Biochemist: The target is L-dopachrome isomerase from Trichuris muris, with this sequence: MPMITVASSVPADQIPVEFCSLLTDLLAAMLQKPRERVVVHLMSDQRVRVGNSDEPSVVASLSSIGKIGADFNQEHLNQLCSFFRKHLNVSPKNTVVRFVDLIPINVAWNGQLRDK

The starting design is an antibody Fv: VH: DVQLQESGPSLVKPSQTLSLTCSVTGDSIKNQPWSWIRKFPGNRLEYMGYVRYKGLTFYNPSLKSRISITRDTSKNQYYLDLNSVTTEDTATYYCANPNKGYWGQGTLVTVSA VL: DIVLTQSPATLSVTPGNSVSLSCRASQSVFHHVHWYQQKSHESPRLLIKFAFIRQSGIPSRFSGSGSGTDFTLSINSVETEDFGMYFCQQDFTDPETFGGGTKLEIK

This is the structural model for those sequences.
Amino acid sequence: MPMITVASSVPADQIPVEFCSLLTDLLAAMLQKPRERVVVHLMSDQRVRVGNSDEPSVVASLSSIGKIGADFNQEHLNQLCSFFRKHLNVSPKNTVVRFVDLIPINVAWNGQLRDK
Amino acid sequence: DVQLQESGPSLVKPSQTLSLTCSVTGDSIKNQPWSWIRKFPGNRLEYMGYVRYKGLTFYNPSLKSRISITRDTSKNQYYLDLNSVTTEDTATYYCANPNKGYWGQGTLVTVSA
Amino acid sequence: DIVLTQSPATLSVTPGNSVSLSCRASQSVFHHVHWYQQKSHESPRLLIKFAFIRQSGIPSRFSGSGSGTDFTLSINSVETEDFGMYFCQQDFTDPETFGGGTKLEIK
Repeated sequence: MPMITVASSVPADQIPVEFCSLLTDLLAAMLQKPRERVVVHLMSDQRVRVGNSDEPSVVASLSSIGKIGADFNQEHLNQLCSFFRKHLNVSPKNTVVRFVDLIPINVAWNGQLRDK
Repeated sequence: DVQLQESGPSLVKPSQTLSLTCSVTGDSIKNQPWSWIRKFPGNRLEYMGYVRYKGLTFYNPSLKSRISITRDTSKNQYYLDLNSVTTEDTATYYCANPNKGYWGQGTLVTVSA
Repeated sequence: DIVLTQSPATLSVTPGNSVSLSCRASQSVFHHVHWYQQKSHESPRLLIKFAFIRQSGIPSRFSGSGSGTDFTLSINSVETEDFGMYFCQQDFTDPETFGGGTKLEIK
């Protein structure tokens, strides 16, 4: 169950209406998971500050059962940074991503744990 | 039901400015990038640039000194001006939002004396 | 600029047979390659986003694969309506660029 939360100082009216569906497609490709198993949570208009910058910023958390770790995270980051620059006009220097490798028993959806 | 329609002259003389209009129905141009893309004879496609929120633009560096993309949100239209054209600018011009798969029908512009 | 090289330039096929179209990028674009079909006198039609993601209304005989620099569009059991031009496009790095196209034609 891939999940991303995206907290951004970018106002909602500056974000494409298709942002969440496009990000769903990107995560499905990156993590090789079906689109229907991807969750995107966008929080616009947030008070987010990265270091000393007043520039638009993103703090994101990408979690997945597998495909997270040393062999994967840099490629995920490169793609997410490109996506956020393109669709939010946020530079990589103002983008922070937390990666979380999920244990299946700690993830639930549709009334069931994902320990299968 | 999103429709994009290009309009403008089909013939432009060298050294003049090529000016095109894209009329968009079924979606607002305010908050998304809206692009111009052209297809040369021989099927080569070139991404020209876009206009987005607050009129911010991106221009392909190959065109940067000659291209202007503007918009009028009250008419839900955006525009291409390409200055100092040559016969090499002969192409079919499309307005598009390629990320969503929206393209106009294209308009052939011939640059010739 | 990232150069996308498509091969072959022309591919002749009998309907019912399967084909693969190649797109190679001059540097890594990860999964940020998208595939379009353009039939004569029509505007381009988006088939596949992000190398793998078939768009709504696109038949299941179309599929995409690859990452990094090497990408493939596969058409299983080609139908007569599939003939036309196919382009790959990258949007990982500005400016966005397109491949030179592969013409799929009847044998």

How does it sit on the target?

Structural biologist: The structures are predicted, and every verdict on binding is computed from their interfaces rather than measured. Numbering is sequential along each chain, and antibody residues are marked heavy or light.

The light chain lies across the target's helices, with light Phe50 against Asp25 and Leu26, and light Phe30 against Glu75, Asn78 and Gln79. Light Asp91 and Glu96 form salt bridges with target Lys86. The heavy chain also reaches Lys86 and meets the target's stretch from Asp13 to Glu18. Each trial starts from the best so far, the working design.

Biochemist: What does the mutation light I53V do?

Structural biologist: The ranking hardly moves, so it is not kept. In CDR-L2, isoleucine touches target Asp25, Ala28 and Arg35, while the shorter valine reaches only Asp25. The extra reach seems to count for little.

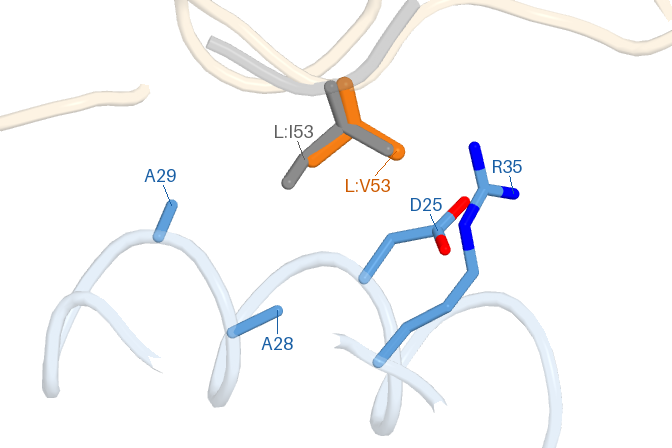
Light I53V near target Asp25, Ala28 and Arg35, with the old side chain gray, the new one orange and target residues blue. Throughout, dashed lines are the polar contacts of just the one model drawn; some don't hold up in repeat predictions, and the text doesn't count them.

Biochemist: And light F50Y with light I53W?

Structural biologist: That is a large predicted loss. The original pair covers target Asp25, Leu26, Ala28 and Arg35, but the variant cannot be placed reliably. Extra bulk may crowd this surface, though neither mutation can be blamed alone.

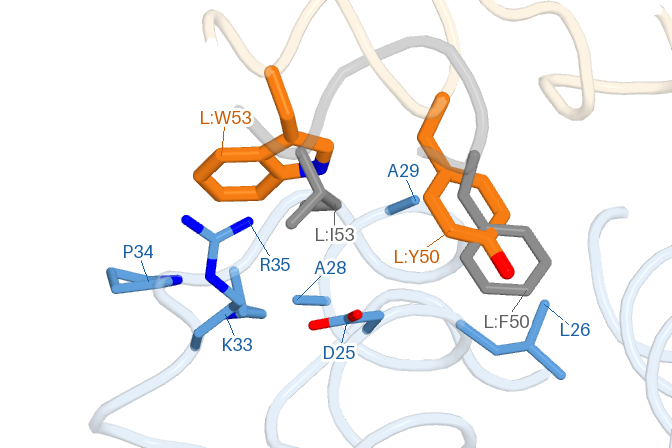
Light F50Y and I53W beside target Asp25, Leu26, Ala28 and Arg35.

Biochemist: How about light F30A, in CDR-L1?

Structural biologist: It ranks lower. The ring spans target Glu75, Asn78 and Gln79, whereas alanine touches only Gln79. Light Phe92 picks up a contact with Gln79, apparently too little to replace the lost surface.

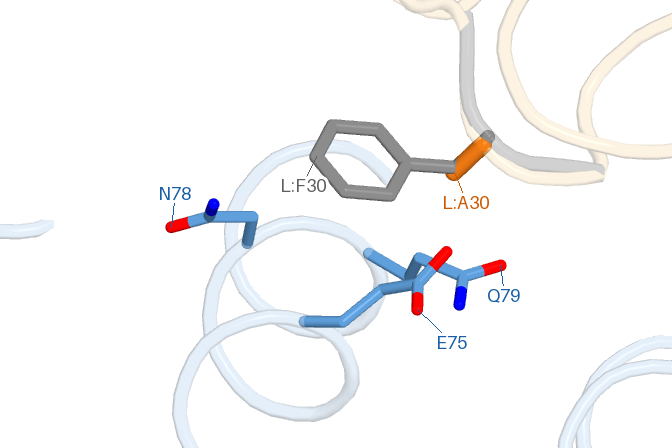
Light F30A with target Glu75, Asn78 and Gln79.

Biochemist: What happens with heavy R52V, light F52L and light D91P together?

Structural biologist: The modelled interface deteriorates sharply. Target Lys86 loses both the hydrogen bond from heavy Arg52 to its backbone and the salt bridge from light Asp91. Heavy-chain contacts with target Asp13 and Pro16 also go, while light Leu52 still meets target Ala29. I suspect the losses around Lys86, but this trial cannot separate the causes.

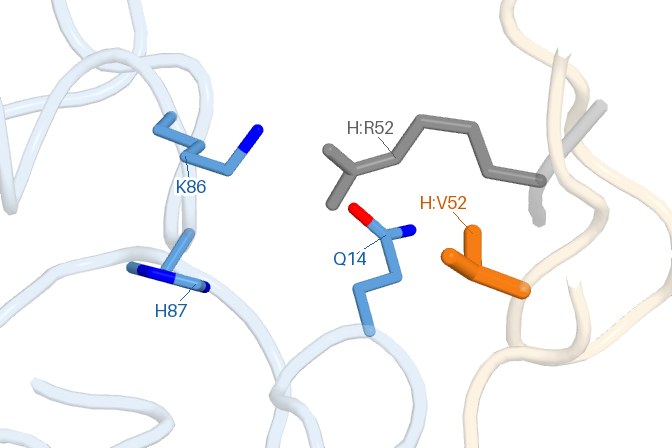
Heavy R52V near target Gln14, Lys86 and His87.

Biochemist: And heavy Y53Q with light F30H and light F92N?

Structural biologist: They are expected to hurt badly. Beforehand, heavy Tyr53 rests on target Gln14, light Phe30 on the patch around Gln79, and light Phe92 on Asn78 and Ser82. With smaller, polar replacements, no dependable binding arrangement emerges. Lost aromatic packing is a plausible reason.

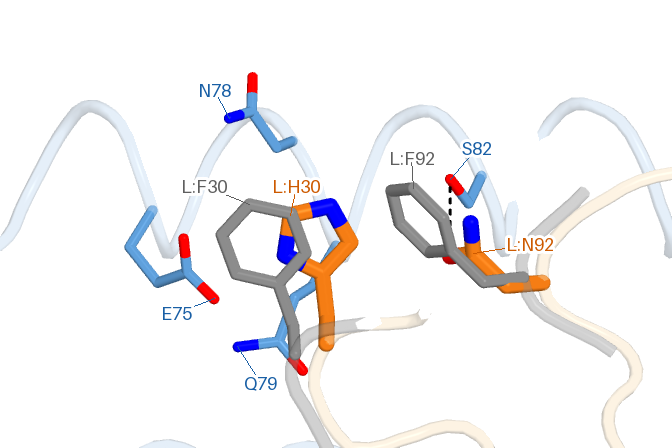
Light F30H and F92N beside target Glu75, Asn78, Gln79 and Ser82.

Biochemist: What about heavy N31I with heavy N97G?

Structural biologist: The pair is predicted to impair binding. Heavy Ile31 touches target Asp13 and Gln14 but lacks asparagine's hydrogen bond to the Asp13 backbone. Heavy position 97 has no stable target contact either way, yet contacts elsewhere with target Glu18, Leu22 and Lys86 disappear. Glycine might loosen CDR-H3.

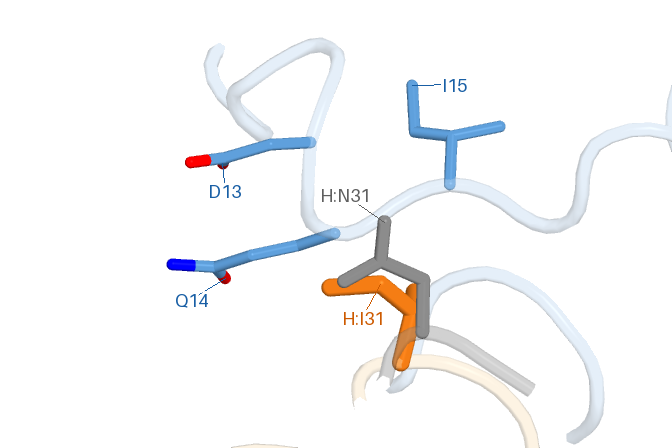
Heavy N31I with target Asp13, Gln14 and Ile15.

Biochemist: How does light I53D fare?

Structural biologist: It ranks far lower, so the starting sequence remains the working design. The variant has no trustworthy placement. Since isoleucine lies against target Asp25 and Ala28, aspartate probably removes nonpolar packing and brings like charges together, even with target Arg35 nearby.

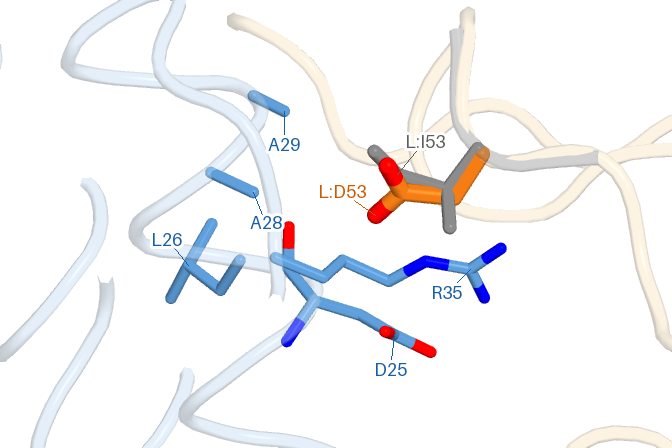
Light I53D, laid onto the earlier design's pose, near target Asp25, Ala28 and Arg35.

Biochemist: And light H32F, in CDR-L1?

Structural biologist: This is a predicted gain, and it becomes the working design. Phenylalanine keeps histidine's packing against target Leu26 and Gln79 while giving up the hydrogen bond to Gln79. Heavy Asn99 also trades its bond to target Lys86 for contact with Leu22. A nonpolar side chain may be cheaper to bury here.

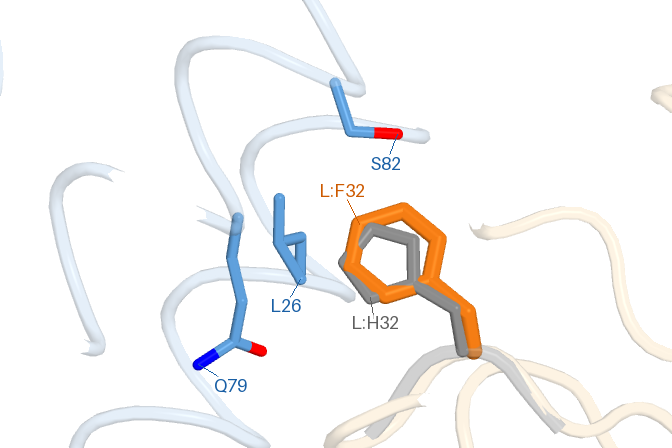
Light H32F beside target Leu26, Gln79 and Ser82.

Biochemist: What does heavy R52I do?

Structural biologist: It is expected to hurt, and arginine stays. In the working design, this CDR-H2 arginine donates hydrogen bonds to the backbone of target Lys86 and His87. Isoleucine has neither the reach nor the donor groups, and makes no lasting contact.

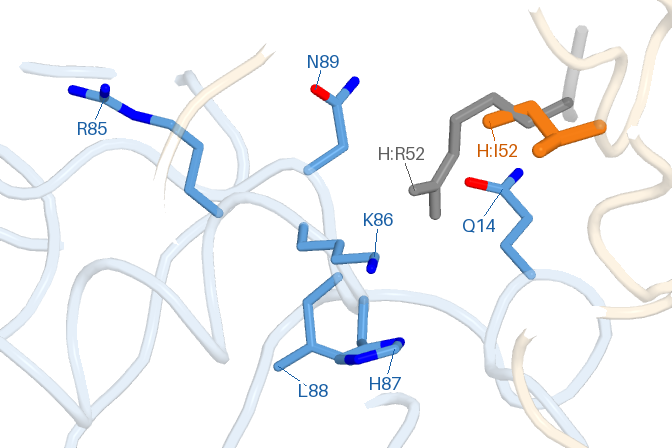
Heavy R52I near target Lys86, His87 and Asn89.

Biochemist: And the framework mutation light K49Y?

Structural biologist: It ranks lower and is dropped. Tyrosine preserves the contact with target Leu22 and adds packing and a hydrogen bond to Asp25. Other contacts appear too, although heavy Asn99 leaves target Leu22 and bonds to Lys86 again. These contacts do not readily explain the loss.

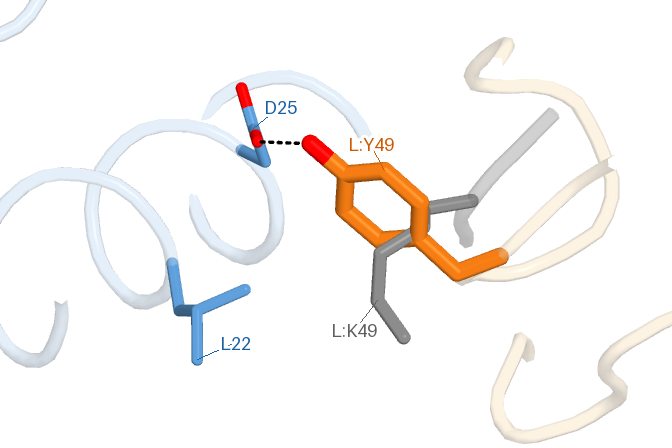
Light K49Y with target Leu22 and Asp25.

Biochemist: What comes of heavy P33F with heavy K100R?

Structural biologist: The modelled interface improves greatly, and both enter the working design. In CDR-H1, proline only grazes target Pro16, whereas phenylalanine lies against Pro16, Lys86 and His87. Heavy Arg100 meets target Glu18 as lysine does. Heavy Asn31 gains a bond between its backbone and that of target Val17, and light Phe50 reaches target Leu22. The ring bridging separate target segments is an appealing explanation, but its share is not isolated.

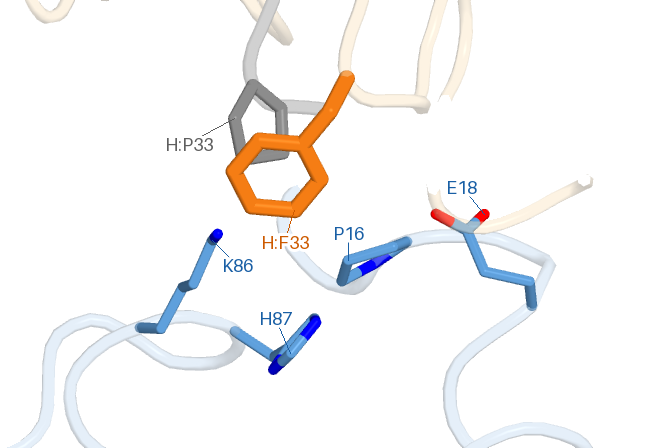
Heavy P33F among target Pro16, Glu18, Lys86 and His87.

Biochemist: How about heavy Q32S, heavy P98L and light F52L?

Structural biologist: Together they are predicted to improve binding, and all are carried forward. Heavy position 32 exchanges packing on target Val17 for a hydrogen bond to Glu18. Heavy position 98 still has no steady partner, and light Leu52 keeps the contact with target Ala29. New hydrogen bonds link the light His31 backbone to target Gln79 and light Gln55 to target Asp25. Better polar pairing may contribute, though the credit belongs to the set.

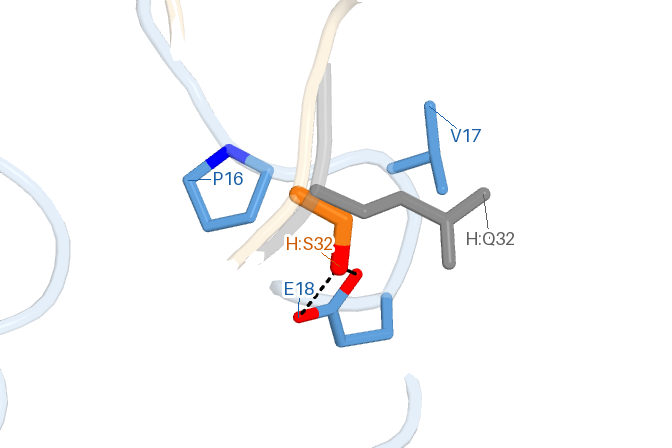
Heavy Q32S beside target Pro16, Val17 and Glu18.

Biochemist: What if light F30A now comes with heavy K54N?

Structural biologist: The ranking is about level, so neither is adopted. Heavy position 54 loses a glancing contact with target Gln14, and heavy Asn31 its bond to target Asp13. Light Ala30 again keeps only target Gln79, which light Phe92 also picks up. The contacts do not say why the earlier penalty is absent; the changed background or the partner mutation could matter.

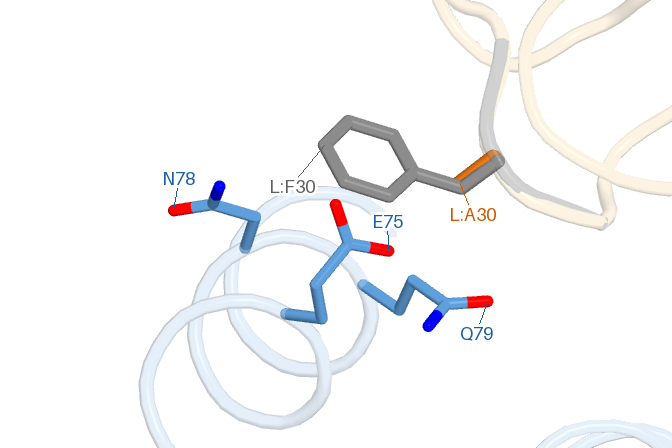
Light F30A near target Glu75, Asn78 and Gln79.

Biochemist: And light F32L?

Structural biologist: Predicted binding is essentially unchanged, and phenylalanine stays. Leucine touches target Gln79 but no longer Leu26. Heavy Asn99 regains its bond to target Lys86, while heavy Asn31 loses its bond to Val17. Nonpolar character may matter more here than the ring itself.

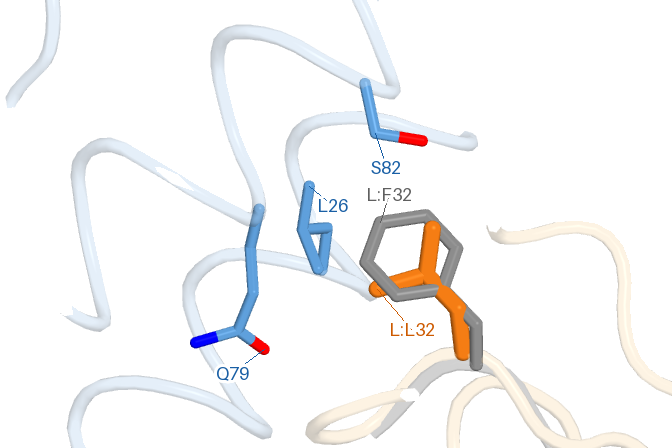
Light F32L with target Leu26, Gln79 and Ser82.

Biochemist: What about light L52V, I53V and R54L together?

Structural biologist: They rank about the same, leaving the working design as it is. Light Val52 still meets target Ala29, light Val53 keeps Asp25 but loses Ala28 and Ala29, and the backbone bond from light position 54 to target Arg35 goes. This part of CDR-L2 seems tolerant of smaller nonpolar residues.

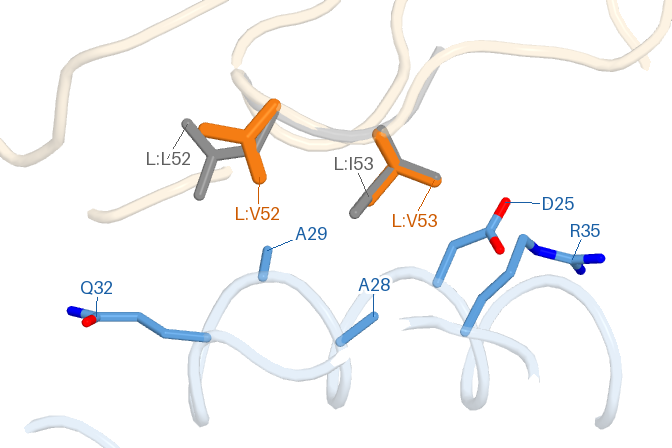
Light L52V and I53V beside target Asp25, Ala28, Ala29 and Arg35.

Biochemist: And heavy Y53I with light F50H?

Structural biologist: That is a predicted loss. Heavy Ile53 spreads over target Gln14, Ile15 and Pro16 but lacks tyrosine's hydrogen bond to Gln14. Light His50 retains target Asp25 and Leu26 while losing Leu22. Bonds from heavy Asn31 to the target backbone and from light Gln55 to target Asp25 also vanish. Either mutation could be responsible.

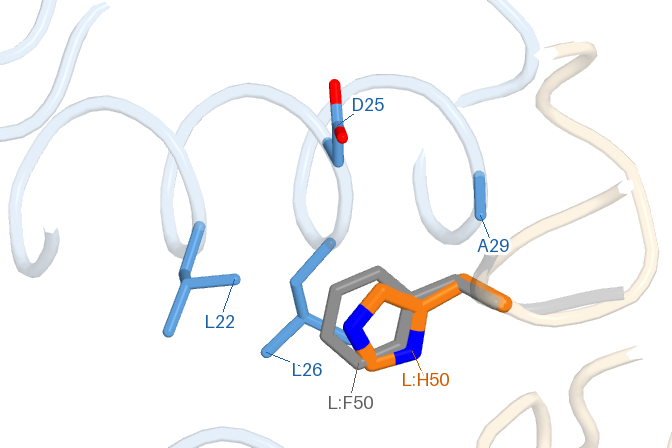
Light F50H near target Leu22, Asp25 and Leu26.

Biochemist: Which design comes out best overall?

Structural biologist: The one carrying heavy Q32S, P33F, P98L and K100R with light H32F and F52L. It ranks far higher than the start, and its interface is confidently predicted.

Its sequence is: VH: DVQLQESGPSLVKPSQTLSLTCSVTGDSIKNSFWSWIRKFPGNRLEYMGYVRYKGLTFYNPSLKSRISITRDTSKNQYYLDLNSVTTEDTATYYCANLNRGYWGQGTLVTVSA VL: DIVLTQSPATLSVTPGNSVSLSCRASQSVFHFVHWYQQKSHESPRLLIKFALIRQSGIPSRFSGSGSGTDFTLSINSVETEDFGMYFCQQDFTDPETFGGGTKLEIK

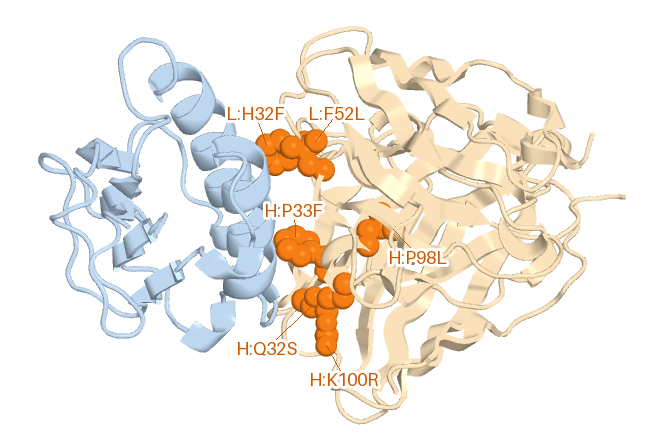
The whole final complex, with the target pale blue, the binder pale orange and side chains that differ from the start as orange spheres.

Biochemist: So what does this target want from a binder?

Structural biologist: The predictions favor nonpolar cover on the helices, with well-placed polar bonds alongside. That means phenylalanine or leucine at light 32, by target Gln79, and the best design keeps light Phe50 over target Leu22, Asp25 and Leu26. Around target Lys86 and His87, they favor heavy Arg52 bonding to the backbone. Heavy Phe33 with Arg100, and heavy Ser32 with heavy Leu98 and light Leu52, are favored as sets. The best design also retains acidic light Asp91 and Glu96 against target Lys86, and hydrogen-bonding heavy Asn31 and Tyr53 near target Gln14, though none is tested alone.

Light positions 52 to 54 tolerate modest nonpolar side chains, and the value of light Phe30 seems to depend on context. The predictions argue against aspartate at light 53, tyrosine at light 49, enlarging light 50 and 53 together, short nonpolar residues at heavy 52, and making several interface aromatics polar at once.